Client: My target is an acyl carrier protein from Marinoscillum sp. What is the site like?

Consultant: It is a mostly helical surface, with hydrophobic side chains bordered by acidic ones. Every structure and outcome here comes from prediction rather than experiment.

Client: The target sequence is: MITTAEIESLIKEMISKETGIRLTDMSSQSSFHQLGLDSVNSLFLLGDLEDALNLDIDPLSLYDNPTIESFSAYINDLQNARI

My starting antibody Fv is: VH: QVQLVQSGAEVKKPGSSVKVSCKASGGTLERYEVGWVRQAPGQGLEWVGSVIPFLDVTNYARKFQGRVTITADKSSNIAYMELTSLRFEDTAVYYCARNLVPLGGGVRFSRFAGMDVWGQGTTVTVSS VL: QSALTQPPSASGSPGQSVTISCTGTYNDGRRLRPVSWYQQHAGKVPKLMIFEDSKRPSGVPDRFSGSKSGNTASLTVSGLQAEDEADYYCSSLDSSLRAWVFGGGTKLTVL

Consultant: Numbering is sequential along each chain. Antibody residues are marked heavy or light, and the rest are the target's. Initially, CDR-H2 covers the area around L43 and Y63, CDR-H3 reaches E50 and D56, and the light chain meets F44 and nearby acids.

Client: What happens with heavy F54→H, heavy L55→F and light R33→A?

Consultant: Predicted affinity decreases, so the starting design remains the current lead. In it, heavy F54 rests on L60, heavy L55 meets L43 and Y63, and light R33 pairs with D48 and D51. Alanine cannot keep those salt bridges, but the variant has no reliable pose, and any of the mutations could be responsible.

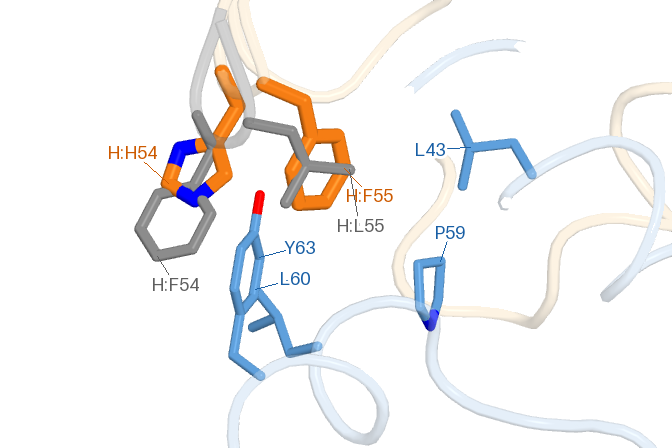
Heavy L55→F and F54→H near L43, P59, L60 and Y63, with old side chains gray, new ones orange and target residues blue. Throughout, dashed lines are the polar contacts of just the one model drawn; the text goes by what most predictions agree on, which may be fewer bonds.

Client: And heavy T58→V, heavy R111→A and light R98→A?

Consultant: They are predicted to impair binding. Heavy T58 only grazes V40 and heavy R111 has no stable contact, whereas light R98 forms a salt bridge to E18, hydrogen-bonds to N41 and lies against F44. Its loss is the likeliest cause, though it is not isolated and the new pose is uncertain.

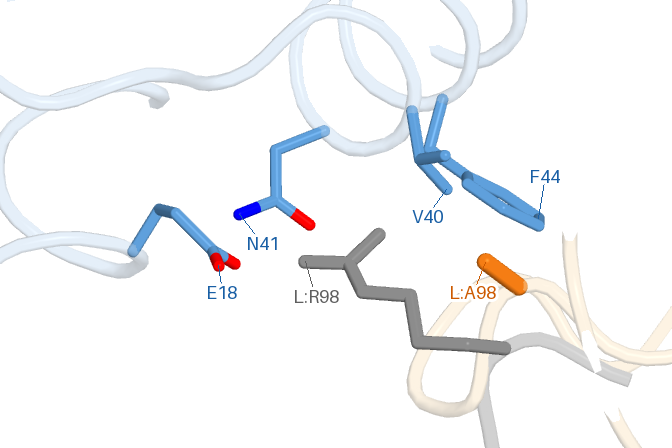
Light R98→A with E18, V40, N41 and F44.

Client: What about heavy V107→F?

Consultant: Predicted affinity increases, making this the current lead. Valine only brushes D56, while phenylalanine settles against P59, probably because an aromatic face suits the proline ring. Neighboring heavy R108 gains I57 and D58 but gives up its E50 packing and a hydrogen bond to N54.

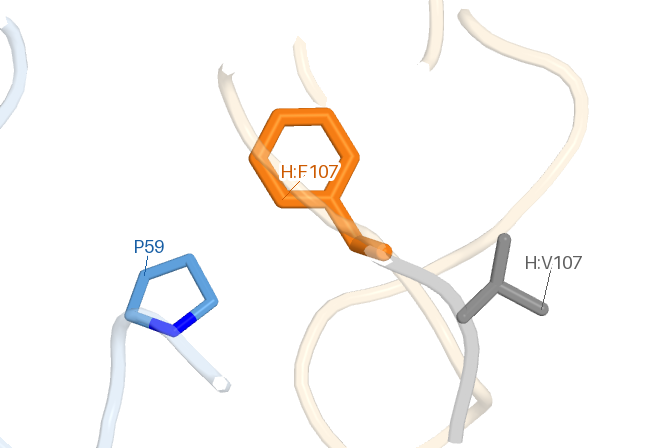
Heavy V107→F beside P59.

Client: How do heavy F54→I, V57→L and S110→T fare?

Consultant: Predicted affinity falls. In the current lead, heavy F54 covers L60, heavy V57 fits against S39, V40 and L43, and heavy S110 sits on G47 and hydrogen-bonds to E50. The mutations largely preserve polarity, so shape may be the problem, but no dependable pose shows where.

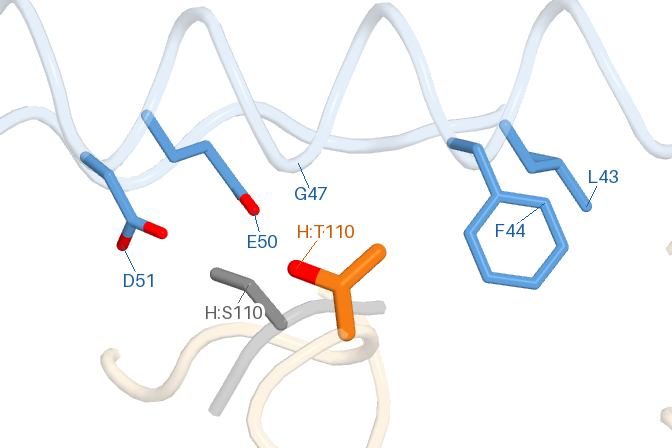
Heavy S110→T among L43, F44, G47, E50 and D51.

Client: Suppose we take heavy F107→I with light D94→V and R98→S?

Consultant: That is predicted to impair binding. The pose moves, heavy I107 loses P59, and light V94 loses a faint touch on F44. Light S98 has neither the E18 salt bridge nor the N41 hydrogen bond. Losing the ring or the arginine could each explain it.

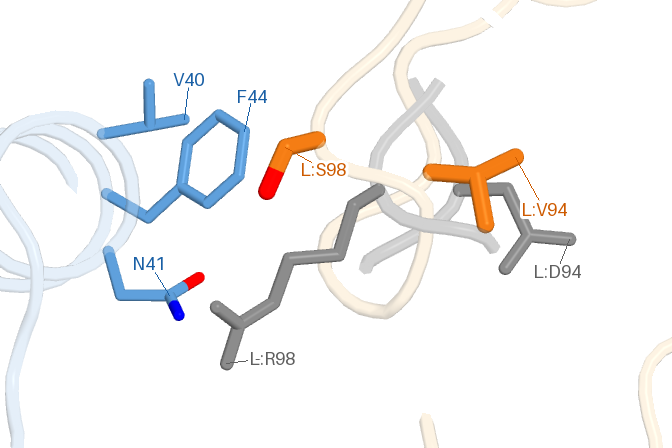
Light R98→S and D94→V near V40, N41 and F44.

Client: And heavy F109→R?

Consultant: Predicted affinity decreases sharply. Here the phenylalanine lies against L43 and F44, hydrophobic surroundings that probably suit a charge poorly. The arginine variant cannot be placed with confidence.

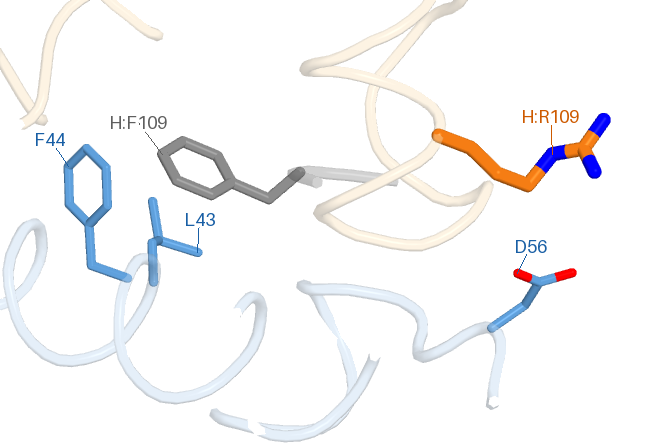
Heavy F109→R with L43, F44 and D56.

Client: What does heavy G104→S do?

Consultant: It is predicted to improve binding and joins the current lead. Glycine skims L60, while serine lightly touches E50, I57, D58 and P59. The antibody repositions, bringing heavy F54 and L55 onto P59 as heavy L103 leaves it. Serine restricts the backbone more than glycine, so the benefit may come from loop shape.

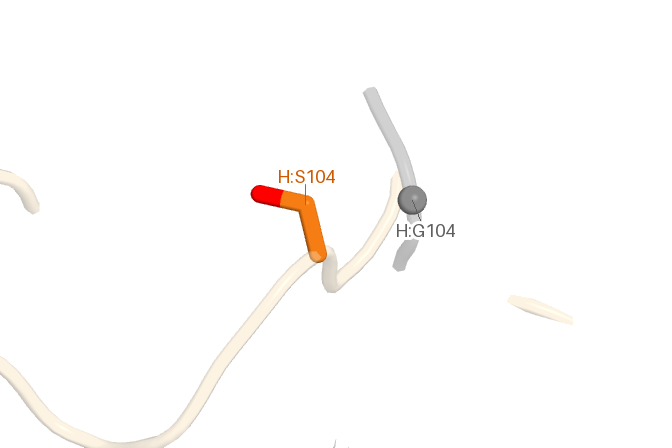
Close-up of heavy G104→S.

Client: And heavy S110→P?

Consultant: A large decrease in predicted affinity follows. The serine now hydrogen-bonds to D51. Proline removes both the hydroxyl and the backbone NH and may distort the loop, although there is no trustworthy pose to confirm that.

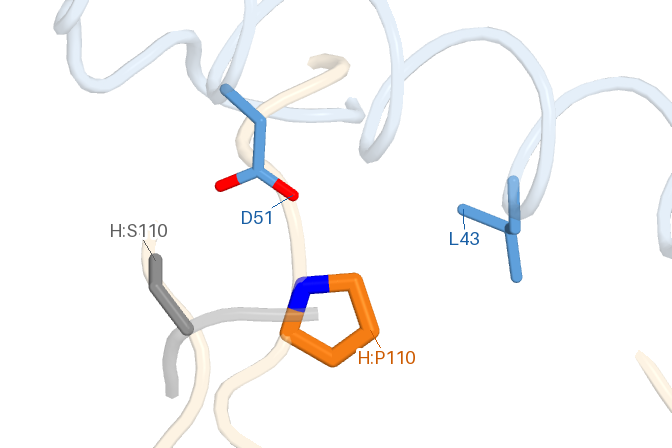
Heavy S110→P near L43 and D51.

Client: How about light L93→F?

Consultant: It is predicted to impair binding severely. Both side chains contact F44, but with phenylalanine the pose changes and heavy S110 loses its bond to D51. The bulkier ring may push the partners out of register.

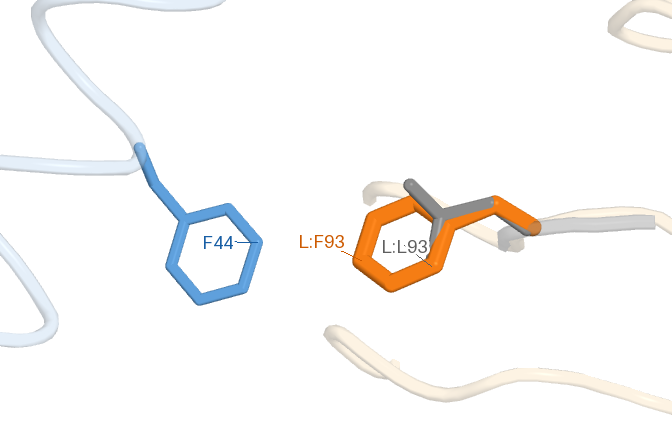
Light L93→F beside F44.

Client: What of light D94→F with R98→T?

Consultant: Predicted affinity drops steeply, and no convincing pose emerges. Light D94 hardly reaches F44, while light R98 engages E18, N41 and F44. Threonine is probably too short to replace it and lacks the charge, though the added phenylalanine may also hurt.

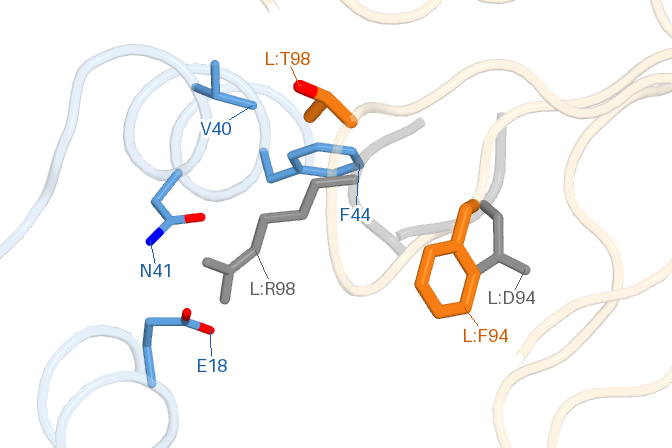
Light R98→T and D94→F with E18, V40, N41 and F44.

Client: And light L93→N?

Consultant: Predicted affinity decreases. Polar asparagine only grazes F44, where leucine fits snugly, and the bond from heavy S110 to D51 again disappears. Together with the phenylalanine result, this suggests a need for a medium-sized hydrophobic side chain.

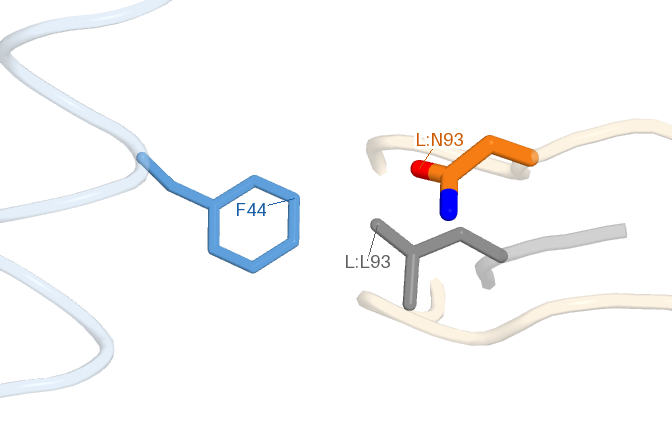
Light L93→N beside F44.

Client: What if heavy F109→R comes with light A99→E?

Consultant: Predicted affinity increases, and both enter the current lead. Beforehand, heavy F109 offers only a backbone hydrogen bond to D51, having left L43 and F44. The arginine brushes D56, and light position 99 has no lasting contact either way. Unlike its earlier appearance, the arginine now displaces no hydrophobic packing, which may explain the reversal, but light E99 could also contribute.

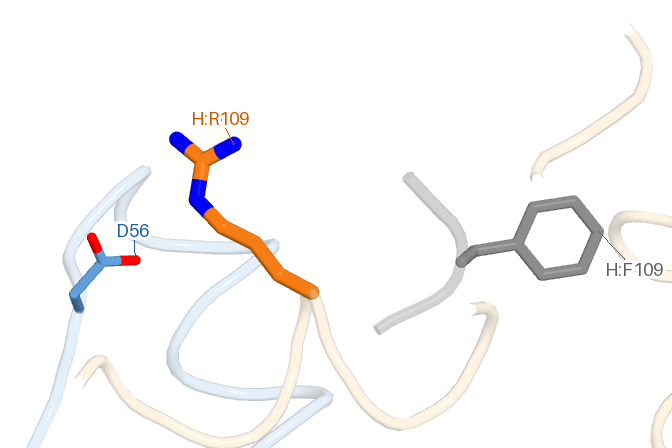
Heavy F109→R beside D56.

Client: How about heavy I52→L, heavy N59→W and light R98→E?

Consultant: The combination is predicted to impair binding. Heavy position 52 loses a slight touch on L43, and heavy position 59 trades packing on V40 for a glancing contact with F44. Light E98 keeps F44 but loses E18 and N41. Repulsion from E18 is plausible, though not separable from the other changes.

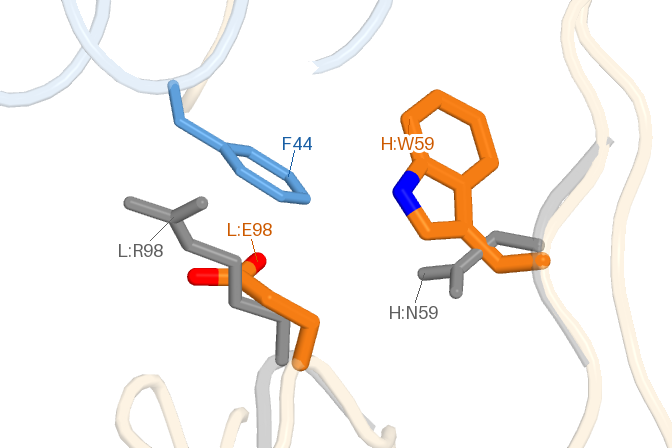
Light R98→E and heavy N59→W near F44.

Client: And heavy L103→I with light S96→K?

Consultant: Predicted affinity is essentially unchanged, so neither is kept. Heavy position 103 moves from L43 to P59, apparently an even hydrophobic trade. Light position 96 makes no consistent contact as serine or lysine.

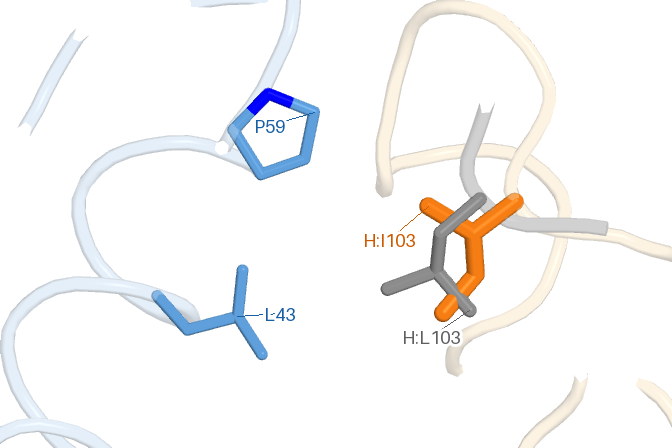
Heavy L103→I with L43 and P59.

Client: What does heavy G106→L do?

Consultant: It is predicted to impair binding greatly. The glycine passes close to E50, I57 and P59, so leucine may not fit, or the turn may need glycine's flexibility. The variant's pose is too uncertain to tell.

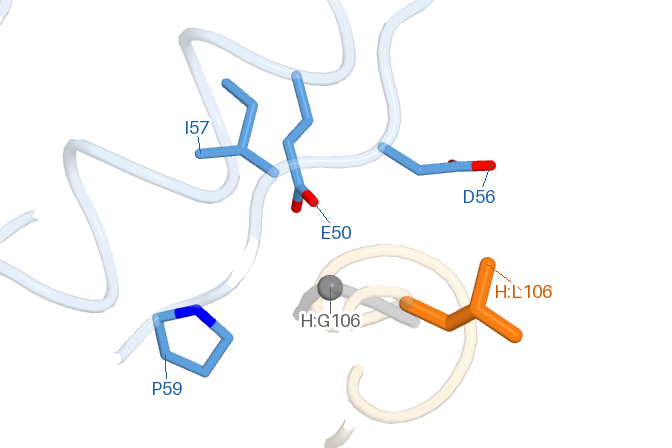
Heavy G106→L among E50, D56, I57 and P59.

Client: And heavy G105→S?

Consultant: Predicted affinity holds about level, and the current lead stays. Glycine skims E50 and D56, serine only D56. Heavy F107 gains L46 and a backbone hydrogen bond with I57 but loses F44, changes that may cancel out.

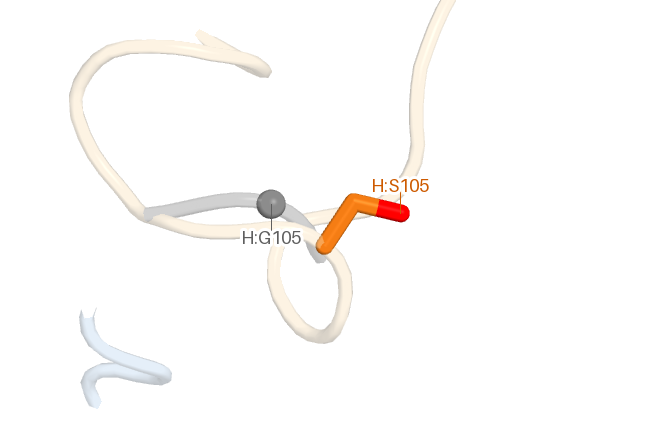
Close-up of heavy G105→S.

Client: What about heavy E33→I, L103→I and G105→S together?

Consultant: They are predicted to improve binding, and this becomes the current lead. Heavy position 103 again swaps L43 for P59, and heavy S105 brushes D56. Elsewhere, heavy F107 bonds backbone to backbone with I57, heavy R111 gains a salt bridge to E50, and light W100 meets F44. Heavy position 33 has no stable contact before or after. Removing its negative charge may help against an acidic target, but it is never changed alone, so the credit belongs to the combination.

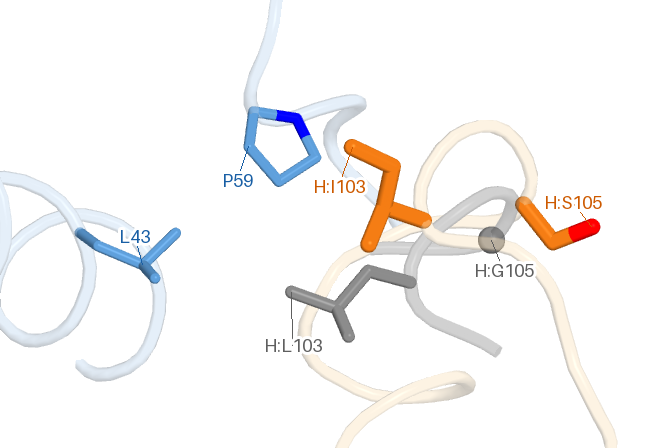
Heavy L103→I and G105→S with L43 and P59.

Client: And heavy R111→L?

Consultant: There is little change in predicted affinity, so arginine stays. It hydrogen-bonds to the G47 backbone and pairs with E50 and D51, whereas leucine rests on F44. New hydrophobic packing, including heavy L55 and V57 on L43, may offset the lost salt bridges.

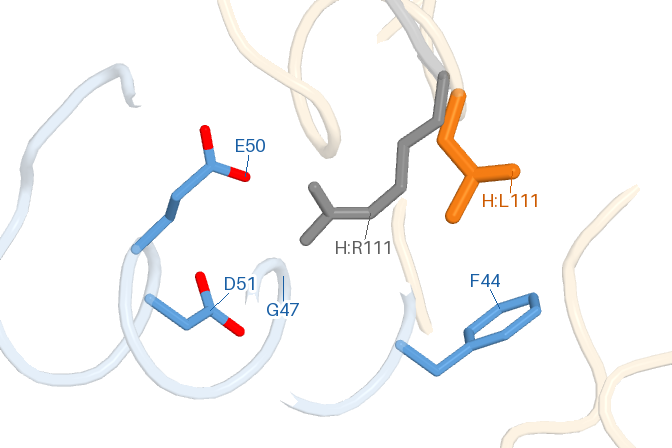
Heavy R111→L with F44, G47, E50 and D51.

Client: Which design is best overall?

Consultant: The one carrying heavy E33→I, L103→I, G104→S, G105→S, V107→F and F109→R, plus light A99→E. Its predicted affinity is far above the start's, and its interface is modelled with confidence. Its sequence is: VH: QVQLVQSGAEVKKPGSSVKVSCKASGGTLERYIVGWVRQAPGQGLEWVGSVIPFLDVTNYARKFQGRVTITADKSSNIAYMELTSLRFEDTAVYYCARNLVPISSGFRRSRFAGMDVWGQGTTVTVSS VL: QSALTQPPSASGSPGQSVTISCTGTYNDGRRLRPVSWYQQHAGKVPKLMIFEDSKRPSGVPDRFSGSKSGNTASLTVSGLQAEDEADYYCSSLDSSLREWVFGGGTKLTVL

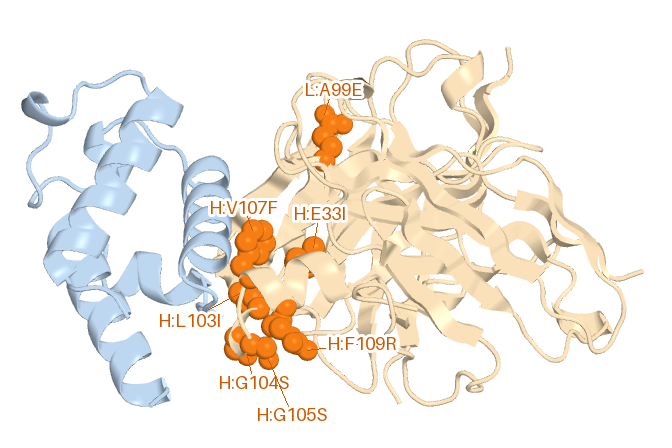
The final complex, with the target pale blue, the antibody pale orange and side chains that differ from the start as orange spheres.

Client: So what does this target want from a binder?

Consultant: The predictions favor hydrophobic cover for its nonpolar patch and arginines for the surrounding acids. That means an aromatic ring at heavy 107, against L43, F44 and P59, and leucine at light 93, which shares F44 with light W100. Heavy F54, L55 and V57 extend the cover to L60, Y63 and V40.

Among the arginines, light R98 reaches E18 and heavy R108 reaches D56. Every variant replacing light R98 loses predicted affinity, though always alongside other mutations, while the case for heavy R108 rests on contacts alone. Heavy 111 accepts arginine or leucine.

In CDR-H3, the predictions favor serine at heavy 104 and 110 and glycine at heavy 106. They argue against bulk at heavy 106, proline at heavy 110, an aromatic or polar residue at light 93, and a charge at heavy 109 while that position lies against L43 and F44.